The target was a Vibrio ATPase, or possibly one domain of it, with this sequence: MDSEYSALMATKVLCESWKVMGALKPSNTSYISDSIISERLPDISPSELSFIISDEQLRKSKEAHRWADMDRITSFERLNDFQAVFYDNSDGYPKVTLLATGDYNDDGLEDVILLKENSVLSGSYGSTHGYVLSRLQENGSYELIKEW

The starting design was a 75-residue helical minibinder: DLEHYLRELADEDPEEAEAIAKIQLSFMPALFSDPDDPERREEALRSFEEEAEGLSSANRELLRDIAAELLRQRQ

Structure prediction before any mutation:
Amino acid sequence: MDSEYSALMATKVLCESWKVMGALKPSNTSYISDSIISERLPDISPSELSFIISDEQLRKSKEAHRWADMDRITSFERLNDFQAVFYDNSDGYPKVTLLATGDYNDDGLEDVILLKENSVLSGSYGSTHGYVLSRLQENGSYELIKEW
Amino acid sequence: DLEHYLRELADEDPEEAEAIAKIQLSFMPALFSDPDDPERREEALRSFEEEAEGLSSANRELLRDIAAELLRQRQ
């Protein structure tokens, strides 16, 4: 039962990720960071990327502008050029993967496609989410375009 | 259709379906993040082969066909 549900949700996320990646077009302009997967990613990412497990965290995420403003991240572990773990003070360890870049919403700007795999150290629960982020101006924050 | 196949696989063999999803996520970033770095692409393909050893041969070929199609679409 639970393994079938987990497999169906993972399949849904994968299929939507393929559709998003397949829809990408060449961009004309880019404001994305030179190193997208970096320790600074939470500072400029929307709070929707945070690992939310309670109503209090959900309420705080609506007041926070950036992922880092949640005050949850305790350490950063780079796995490779396109993956890192942002360890969390709620026993969570979200892993972020850079899937692709390109123009998703036809505004000519390069967008970022991320995958986040949420896990907890003390349990077996996990979830996977995808995000399209856009940086609309030099030195701006990433804005959430799509979440799945 | 591919989505239908994978949803049916998730009912029939959920471990295989979940493995396919996780392996694809591991593989695709290297293909799209470093198009001009053949050494990193080769390393990513090696990682794919290692992680895909537990899949059926049909599903390994399916993943390769999907990756090839996505690369063609990006050109």
């Amino acid at each position: 039962m639970d393994s079938e549900y987990s497999a169906l949700m993972a399949t849904k996320v994968l299929c939507e990720s393929w559709k998003v990646m397949g829809a990408l077009k060449p961009s004309n302009t880019s404001y994305i960071s030179d190193s997208i997967i970096s320790e600074r990613l939470p500072d400029i990412s929307p709070s929707e990327l945070s690992f939310i497990i309670s109503d209090e965290q959900l309420r705080k995420s609506k007041e926070a502008h950036r992922w880092a403003d949640m005050d949850r991240i305790t350490s950063f572990e780079r796995l490779n050029d396109f993956q890192a773990v942002f360890y969390d003070n709620s026993d969570g360890y979200p892993k972020v993967t850079l899937l692709a870049t390109g123009d998703y919403n036809d505004d000519g700007l390069e967008d970022v496609i991320l995958l986040k795999e949420n896990s907890v150290l003390s349990g077996s629960y996990g979830s996977t989410h995808g995000y399209v982020l856009s940086r609309l101006q030099e030195n701006g924050s990433y804005e959430l375009i799509k979440e799945w | 259709d591919l989505e239908h196949y994978l949803r049916e696989l998730a009912d029939e063999d959920p471990e295989e379906a979940e493995a396919i999803a996780k392996i694809q996520l591991s593989f695709m970033p290297a293909l799209f993040s470093d198009p001009d770095d053949p050494e990193r692409r080769e390393e990513a393909l090696r990682s794919f082969e290692e992680e895909a050893e537990g899949l059926s041969s049909a599903n390994r070929e399916l993943l390769r066909d999907i990756a090839a199609e996505l690369l063609r679409q990006r050109q």

The site on the target combined a helix, running from about Ser3 to Gly22, with neighbouring strands and a loop bearing Asp81 and Phe82. The binder's first, second and fourth helices gathered around the target's Trp18. Its second helix also ran past the target's Ala10 and Leu14 to reach Phe82, Leu99 and Leu115.

All structures and effects described here were predicted by computation, and none was measured. Each round compared one mutation with the parent, the best design up to that point.

## Round 1: Q73M

Gln73, in the binder's fourth helix, only grazed the target's Gly22. Modeling suggested that, upon the Q73M mutation, the binder retained about the same affinity. Methionine settled against Gly22, but the binder's Pro29 lost contact with the target's Thr97, and its Arg40 lost a salt bridge to the target's Asp81. Gains and losses may have cancelled, and the parent was kept.

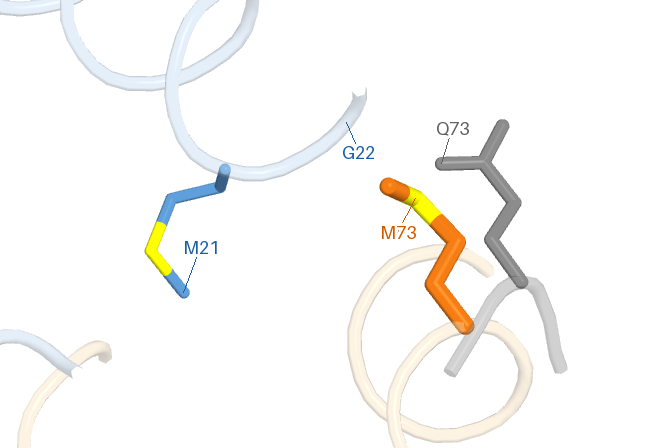
Q73M beside the target's Met21 and Gly22, with the old side chain in gray, the new one in orange and target residues in blue. Dashes in these pictures mark polar contacts in a single prediction; a bond that most other predictions lack is treated as absent in the text.

## Round 2: I66Y

Ile66, also in the fourth helix, packed against the target's Trp18. As a result of I66Y, predicted affinity was lost. The variant could not be placed on the target with confidence, so its contacts were unknown. Several binder side chains already surrounded the tryptophan, perhaps leaving too little room for a tyrosine ring.

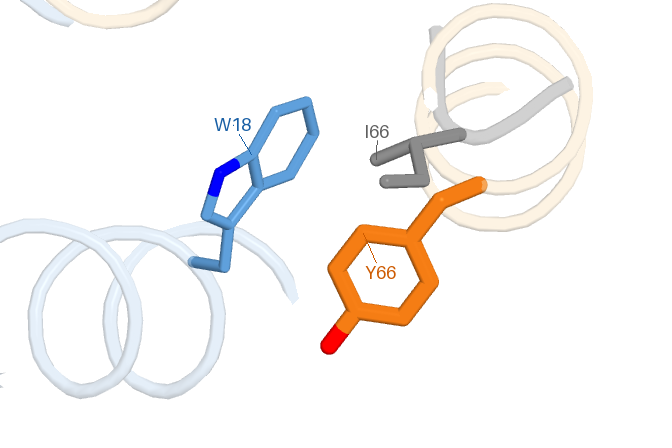
I66Y beside the target's Trp18.

## Round 3: E3T

Glu3, near the start of the binder's first helix, lay against the target's Cys15. Under the E3T variant, interaction with the target was predicted to be disfavoured. No reliable binding arrangement emerged. Threonine is short, uncharged and branched near the backbone, so it may have been unable to reach across as glutamate did.

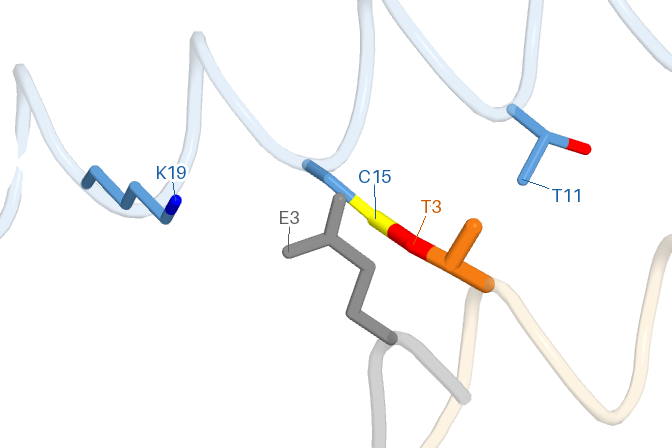
E3T with the target's Thr11, Cys15 and Lys19.

## Round 4: E3R

The same glutamate, resting on the target's Cys15, was next replaced by arginine, a long side chain of opposite charge. Applied to this binder, E3R was predicted to be detrimental to binding, and the modelled complex was uncertain. Reach alone seemed insufficient, and a positive charge might have been unwelcome near the target's Lys19.

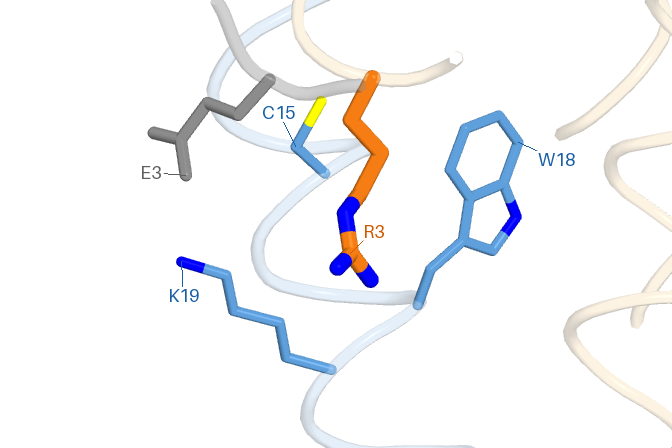
E3R with the target's Cys15, Trp18 and Lys19.

## Round 5: E3D

Aspartate retained the negative charge of Glu3 while shortening the side chain that met the target's Cys15 by one methylene group. When introduced into this binder, E3D impaired predicted binding. Again there was no dependable placement. Charge alone was apparently insufficient too, perhaps because the carboxylate now sat too close to the backbone.

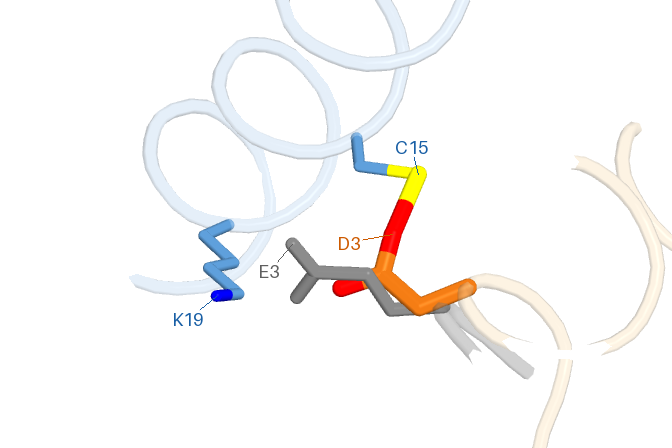
E3D with the target's Cys15 and Lys19.

## Round 6: E3Q

Glutamine matched the length with which Glu3 reached the target's Cys15, but ended in a neutral amide. With E3Q introduced, the computed affinity fell, and the binder's position was unresolved. Together, the four substitutions suggested that this position needed both glutamate's length and its charge, plausibly to complement the target's Lys19. Glu3 was retained.

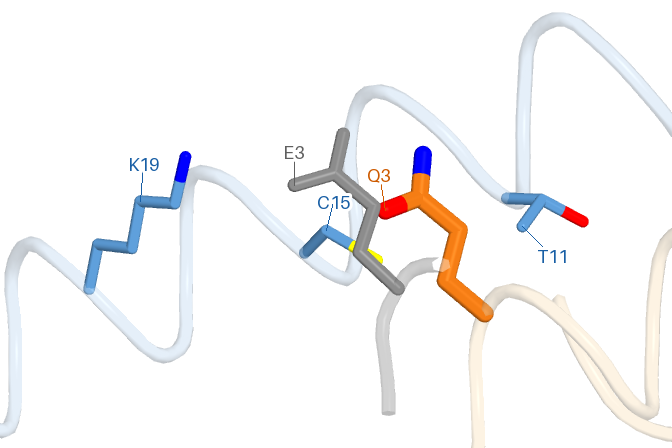
E3Q with the target's Thr11, Cys15 and Lys19.

## Round 7: P14Y

Pro14, at the beginning of the binder's second helix, touched the target's Ser3 and Glu4. Modeling suggested that, upon mutation to tyrosine, the binder lost affinity. The prediction gave no trustworthy complex. Proline is compact and often suits the first turn of a helix, so tyrosine may have loosened that turn or crowded the target.

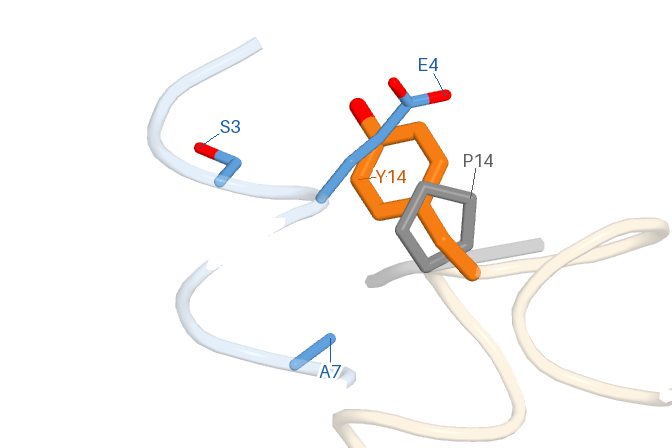
P14Y with the target's Ser3, Glu4 and Ala7.

## Round 8: Q73Y

This round returned to the binder's Gln73 and its faint contact with the target's Gly22. As a result of Q73Y, affinity was predicted to decline, and the binder found no well-defined seat. Since methionine had been tolerated, the position seemed to accept slender, flexible side chains more readily than a broad, rigid ring.

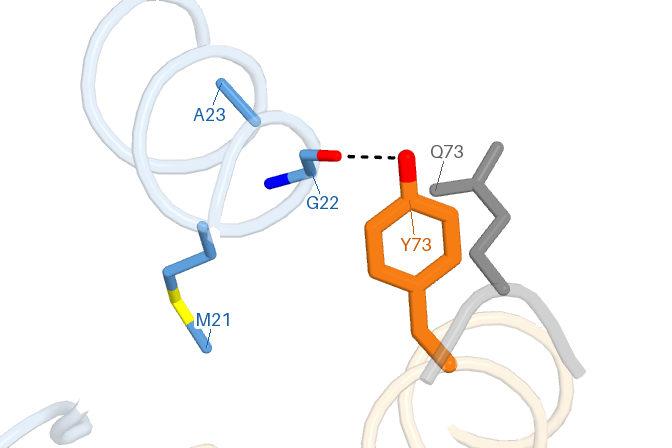
Q73Y with the target's Met21, Gly22 and Ala23.

## Round 9: S26D

Ser26, in the binder's second helix, made only marginal contact with the target's Phe82. Under the S26D variant, interaction with the target was predicted to be favoured, and this design became the parent.

Aspartate formed a hydrogen bond to the target's Gln83 and a salt bridge with its Lys95. The backbone of the binder's Leu25 also bonded to Gln83, while a few contacts at the start of the target helix were lost, including the hydrogen bond from the binder's Glu18 to Ser6. The likely benefit was a carboxylate placed within reach of two polar partners that serine had left unused.

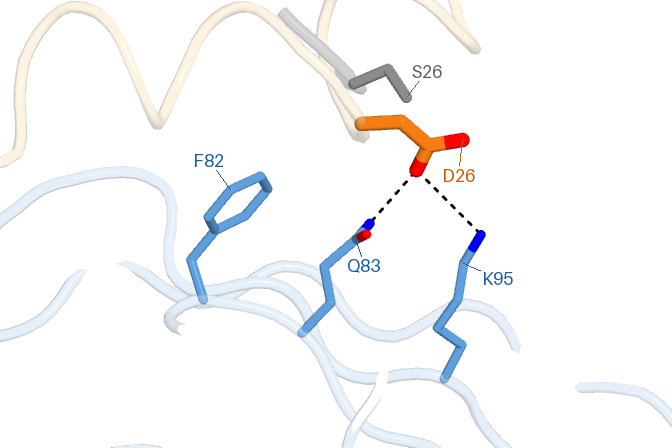
S26D with the target's Phe82, Gln83 and Lys95.

## Round 10: L2A

In the new parent, the binder's Leu2 packed against the target's Trp18. Applied to this design, L2A was predicted to be detrimental, with no convincing bound structure. Trimming leucine to a methyl group probably removed part of the hydrophobic cover over the tryptophan.

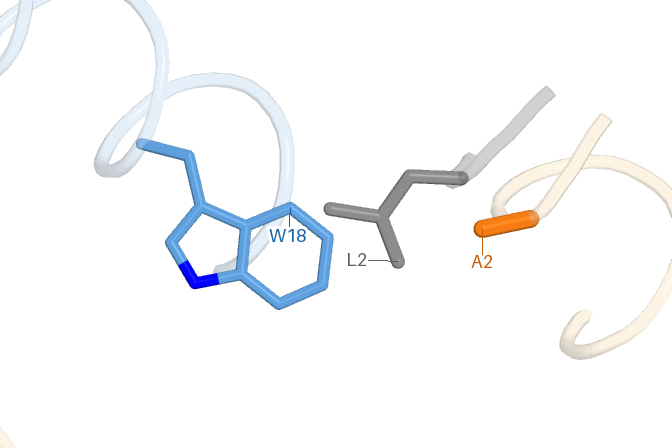
L2A beside the target's Trp18.

## Round 11: R40P

Arg40, in the binder's third helix, formed a salt bridge with the target's Asp81. When introduced, R40P impaired modelled binding and left the docking uncertain. Proline removed the charge, and it also lacks the backbone NH that a helix uses for hydrogen bonding. The salt bridge had disappeared in round 1 without a net penalty, so distortion of the helix may have mattered as well.

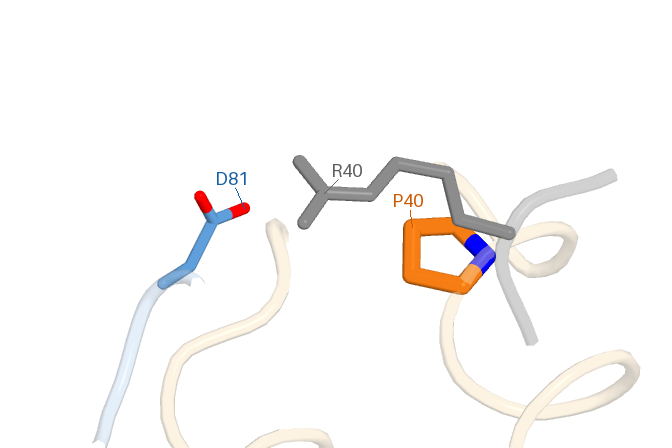
R40P near the target's Asp81, with the variant laid onto the parent's pose.

## Round 12: A30L

Ala30, in the binder's second helix, rested on the target's Phe82. With A30L introduced, predicted affinity fell, and no firm placement was obtained. Leucine often pairs well with an aromatic ring, but here the helix may already have been too close to admit it.

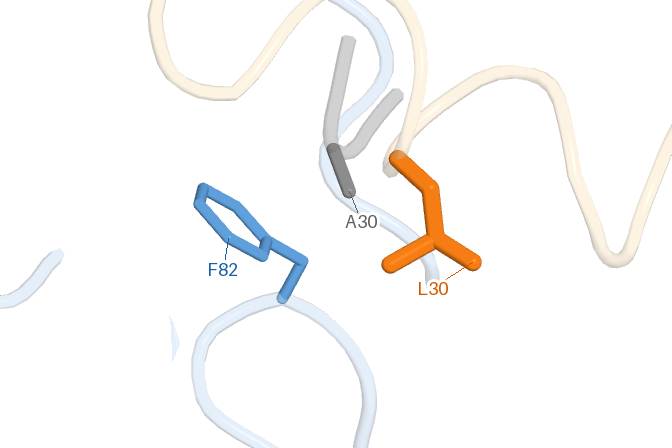
A30L beside the target's Phe82.

## Round 13: P29A

The adjacent binder residue, Pro29, packed against the target's Phe82 and Leu99. Modeling suggested that, upon the P29A mutation, the binder gained a great deal of affinity. This design, carrying both S26D and P29A, became the parent.

Alanine touched the same two target residues. Farther away, the binder's Glu18 regained its hydrogen bond to the target's Ser6 and its Pro14 met the target's Ser3, while a few other contacts lapsed. These exchanges did not readily explain so large a change. One possibility is that alanine, which favours helices and restores a backbone NH, let the second helix lie more comfortably along the site.

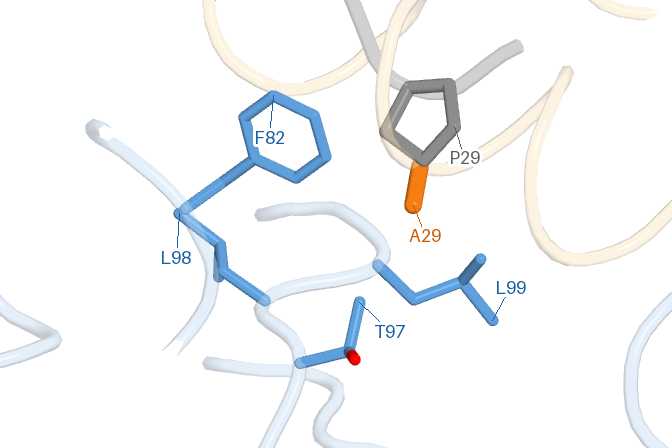
P29A with the target's Phe82, Thr97, Leu98 and Leu99.

## Round 14: A21L

The binder's Ala21, midway along the second helix, packed against the target's Ala10 and Leu14. As a result of A21L, much of the predicted affinity was lost. The variant had no credible bound arrangement. Alanine lets two helices approach closely, and leucine probably wedged them apart.

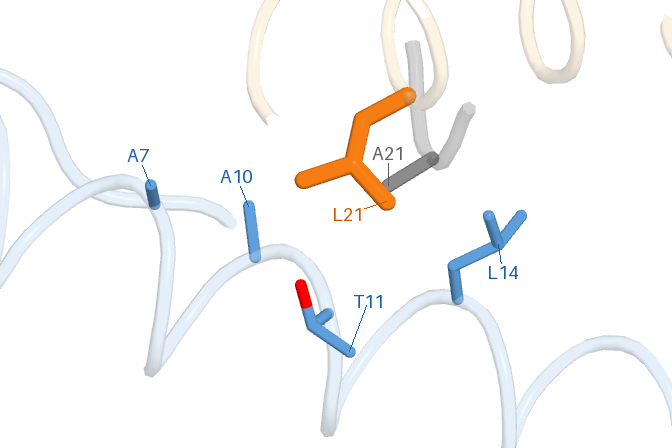
A21L with the target's Ala7, Ala10, Thr11 and Leu14.

## Round 15: E61A

Glu61, in the binder's fourth helix, had no consistent contact with the target. Under the E61A variant, the predicted interaction was essentially unaffected. Alanine also stayed clear of the target, as expected for a position outside the interface, and the only addition was a contact between the binder's Pro14 and the target's Glu4. The mutation was not carried forward.

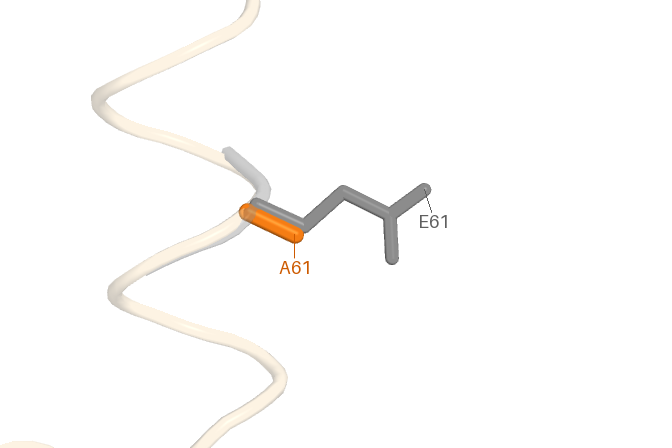
E61A, with no target residue close enough to be drawn.

## Round 16: L70F

Leu70, in the binder's fourth helix, packed against the target's Met21. Applied to this binder, L70F was predicted to be detrimental to binding, and the parent was kept.

Phenylalanine reached both Met21 and Trp18 of the target. However, the binder's Leu6 lost its contact with Trp18, and its Glu3 lost a salt bridge that the parent made with the target's Lys19. The larger ring may have displaced the first helix, at a cost that new contacts elsewhere did not repay.

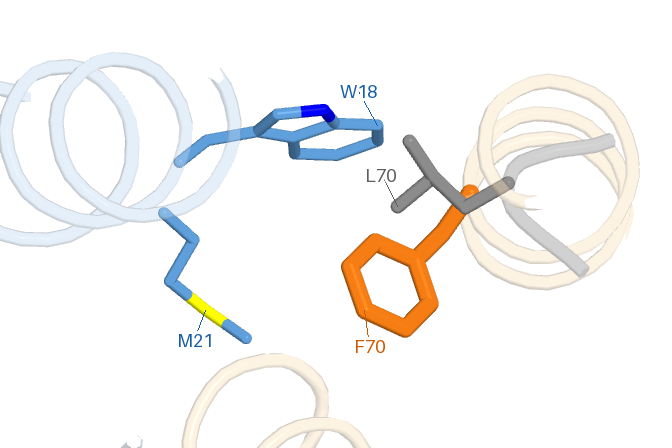
L70F with the target's Trp18 and Met21, with the parent laid onto the variant's pose.

## Round 17: L25I

Leu25, in the binder's second helix, lay against the target's Leu14 and Leu115. When introduced, L25I had no appreciable effect on predicted binding. Isoleucine kept the Leu115 contact and gave up Leu14. Meanwhile the binder's Asp26 regained a hydrogen bond to the target's Gln83, and its Lys22 no longer sat near the like-charged Lys95 of the target. These shifts may have balanced, and the parent stayed.

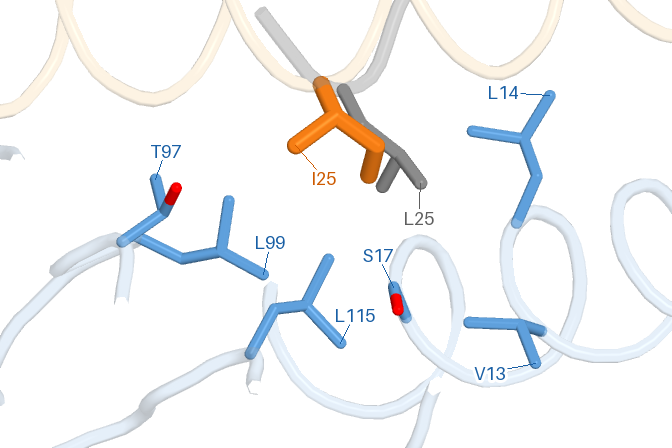
L25I with the target's Val13, Leu14, Ser17, Thr97, Leu99 and Leu115.

## The resulting design

The best design carried S26D and P29A. It had a confidently modelled interface and was predicted to bind far better than the starting design.

Its sequence was: DLEHYLRELADEDPEEAEAIAKIQLDFMAALFSDPDDPERREEALRSFEEEAEGLSSANRELLRDIAAELLRQRQ

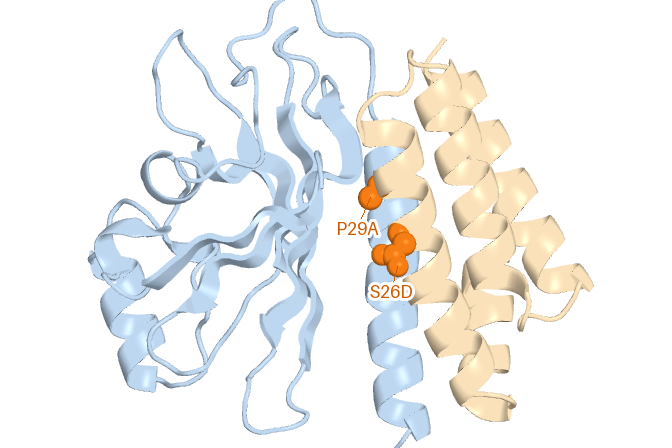
The final complex, with the target in pale blue, the binder in pale orange and the side chains that differ from the start as orange spheres.

## What the target wants

The predictions favoured aliphatic packing around the target's Trp18 and Met21, supplied by the binder's Leu2, Leu6, Ile66 and Leu70, together with Met28. Shrinking Leu2 was disfavoured, as were aromatic rings at binder positions 66, 70 and 73.

Along the binder's second helix, they favoured small residues: alanine at 21 against the target's Ala10 and Leu14, and alanines at 29 and 30 against its Phe82. Leucine at 21 or 30 was best avoided. Proline was preferred to tyrosine at 14, where the helix began, but alanine was much preferred to proline at 29. Position 25 accepted leucine or isoleucine.

Among the binder's charged residues, the models favoured glutamate at 3 near the target's Lys19, arginine over proline at 40 opposite Asp81, and aspartate at 26 near Gln83 and Lys95, although that aspartate's contacts did not persist in every model.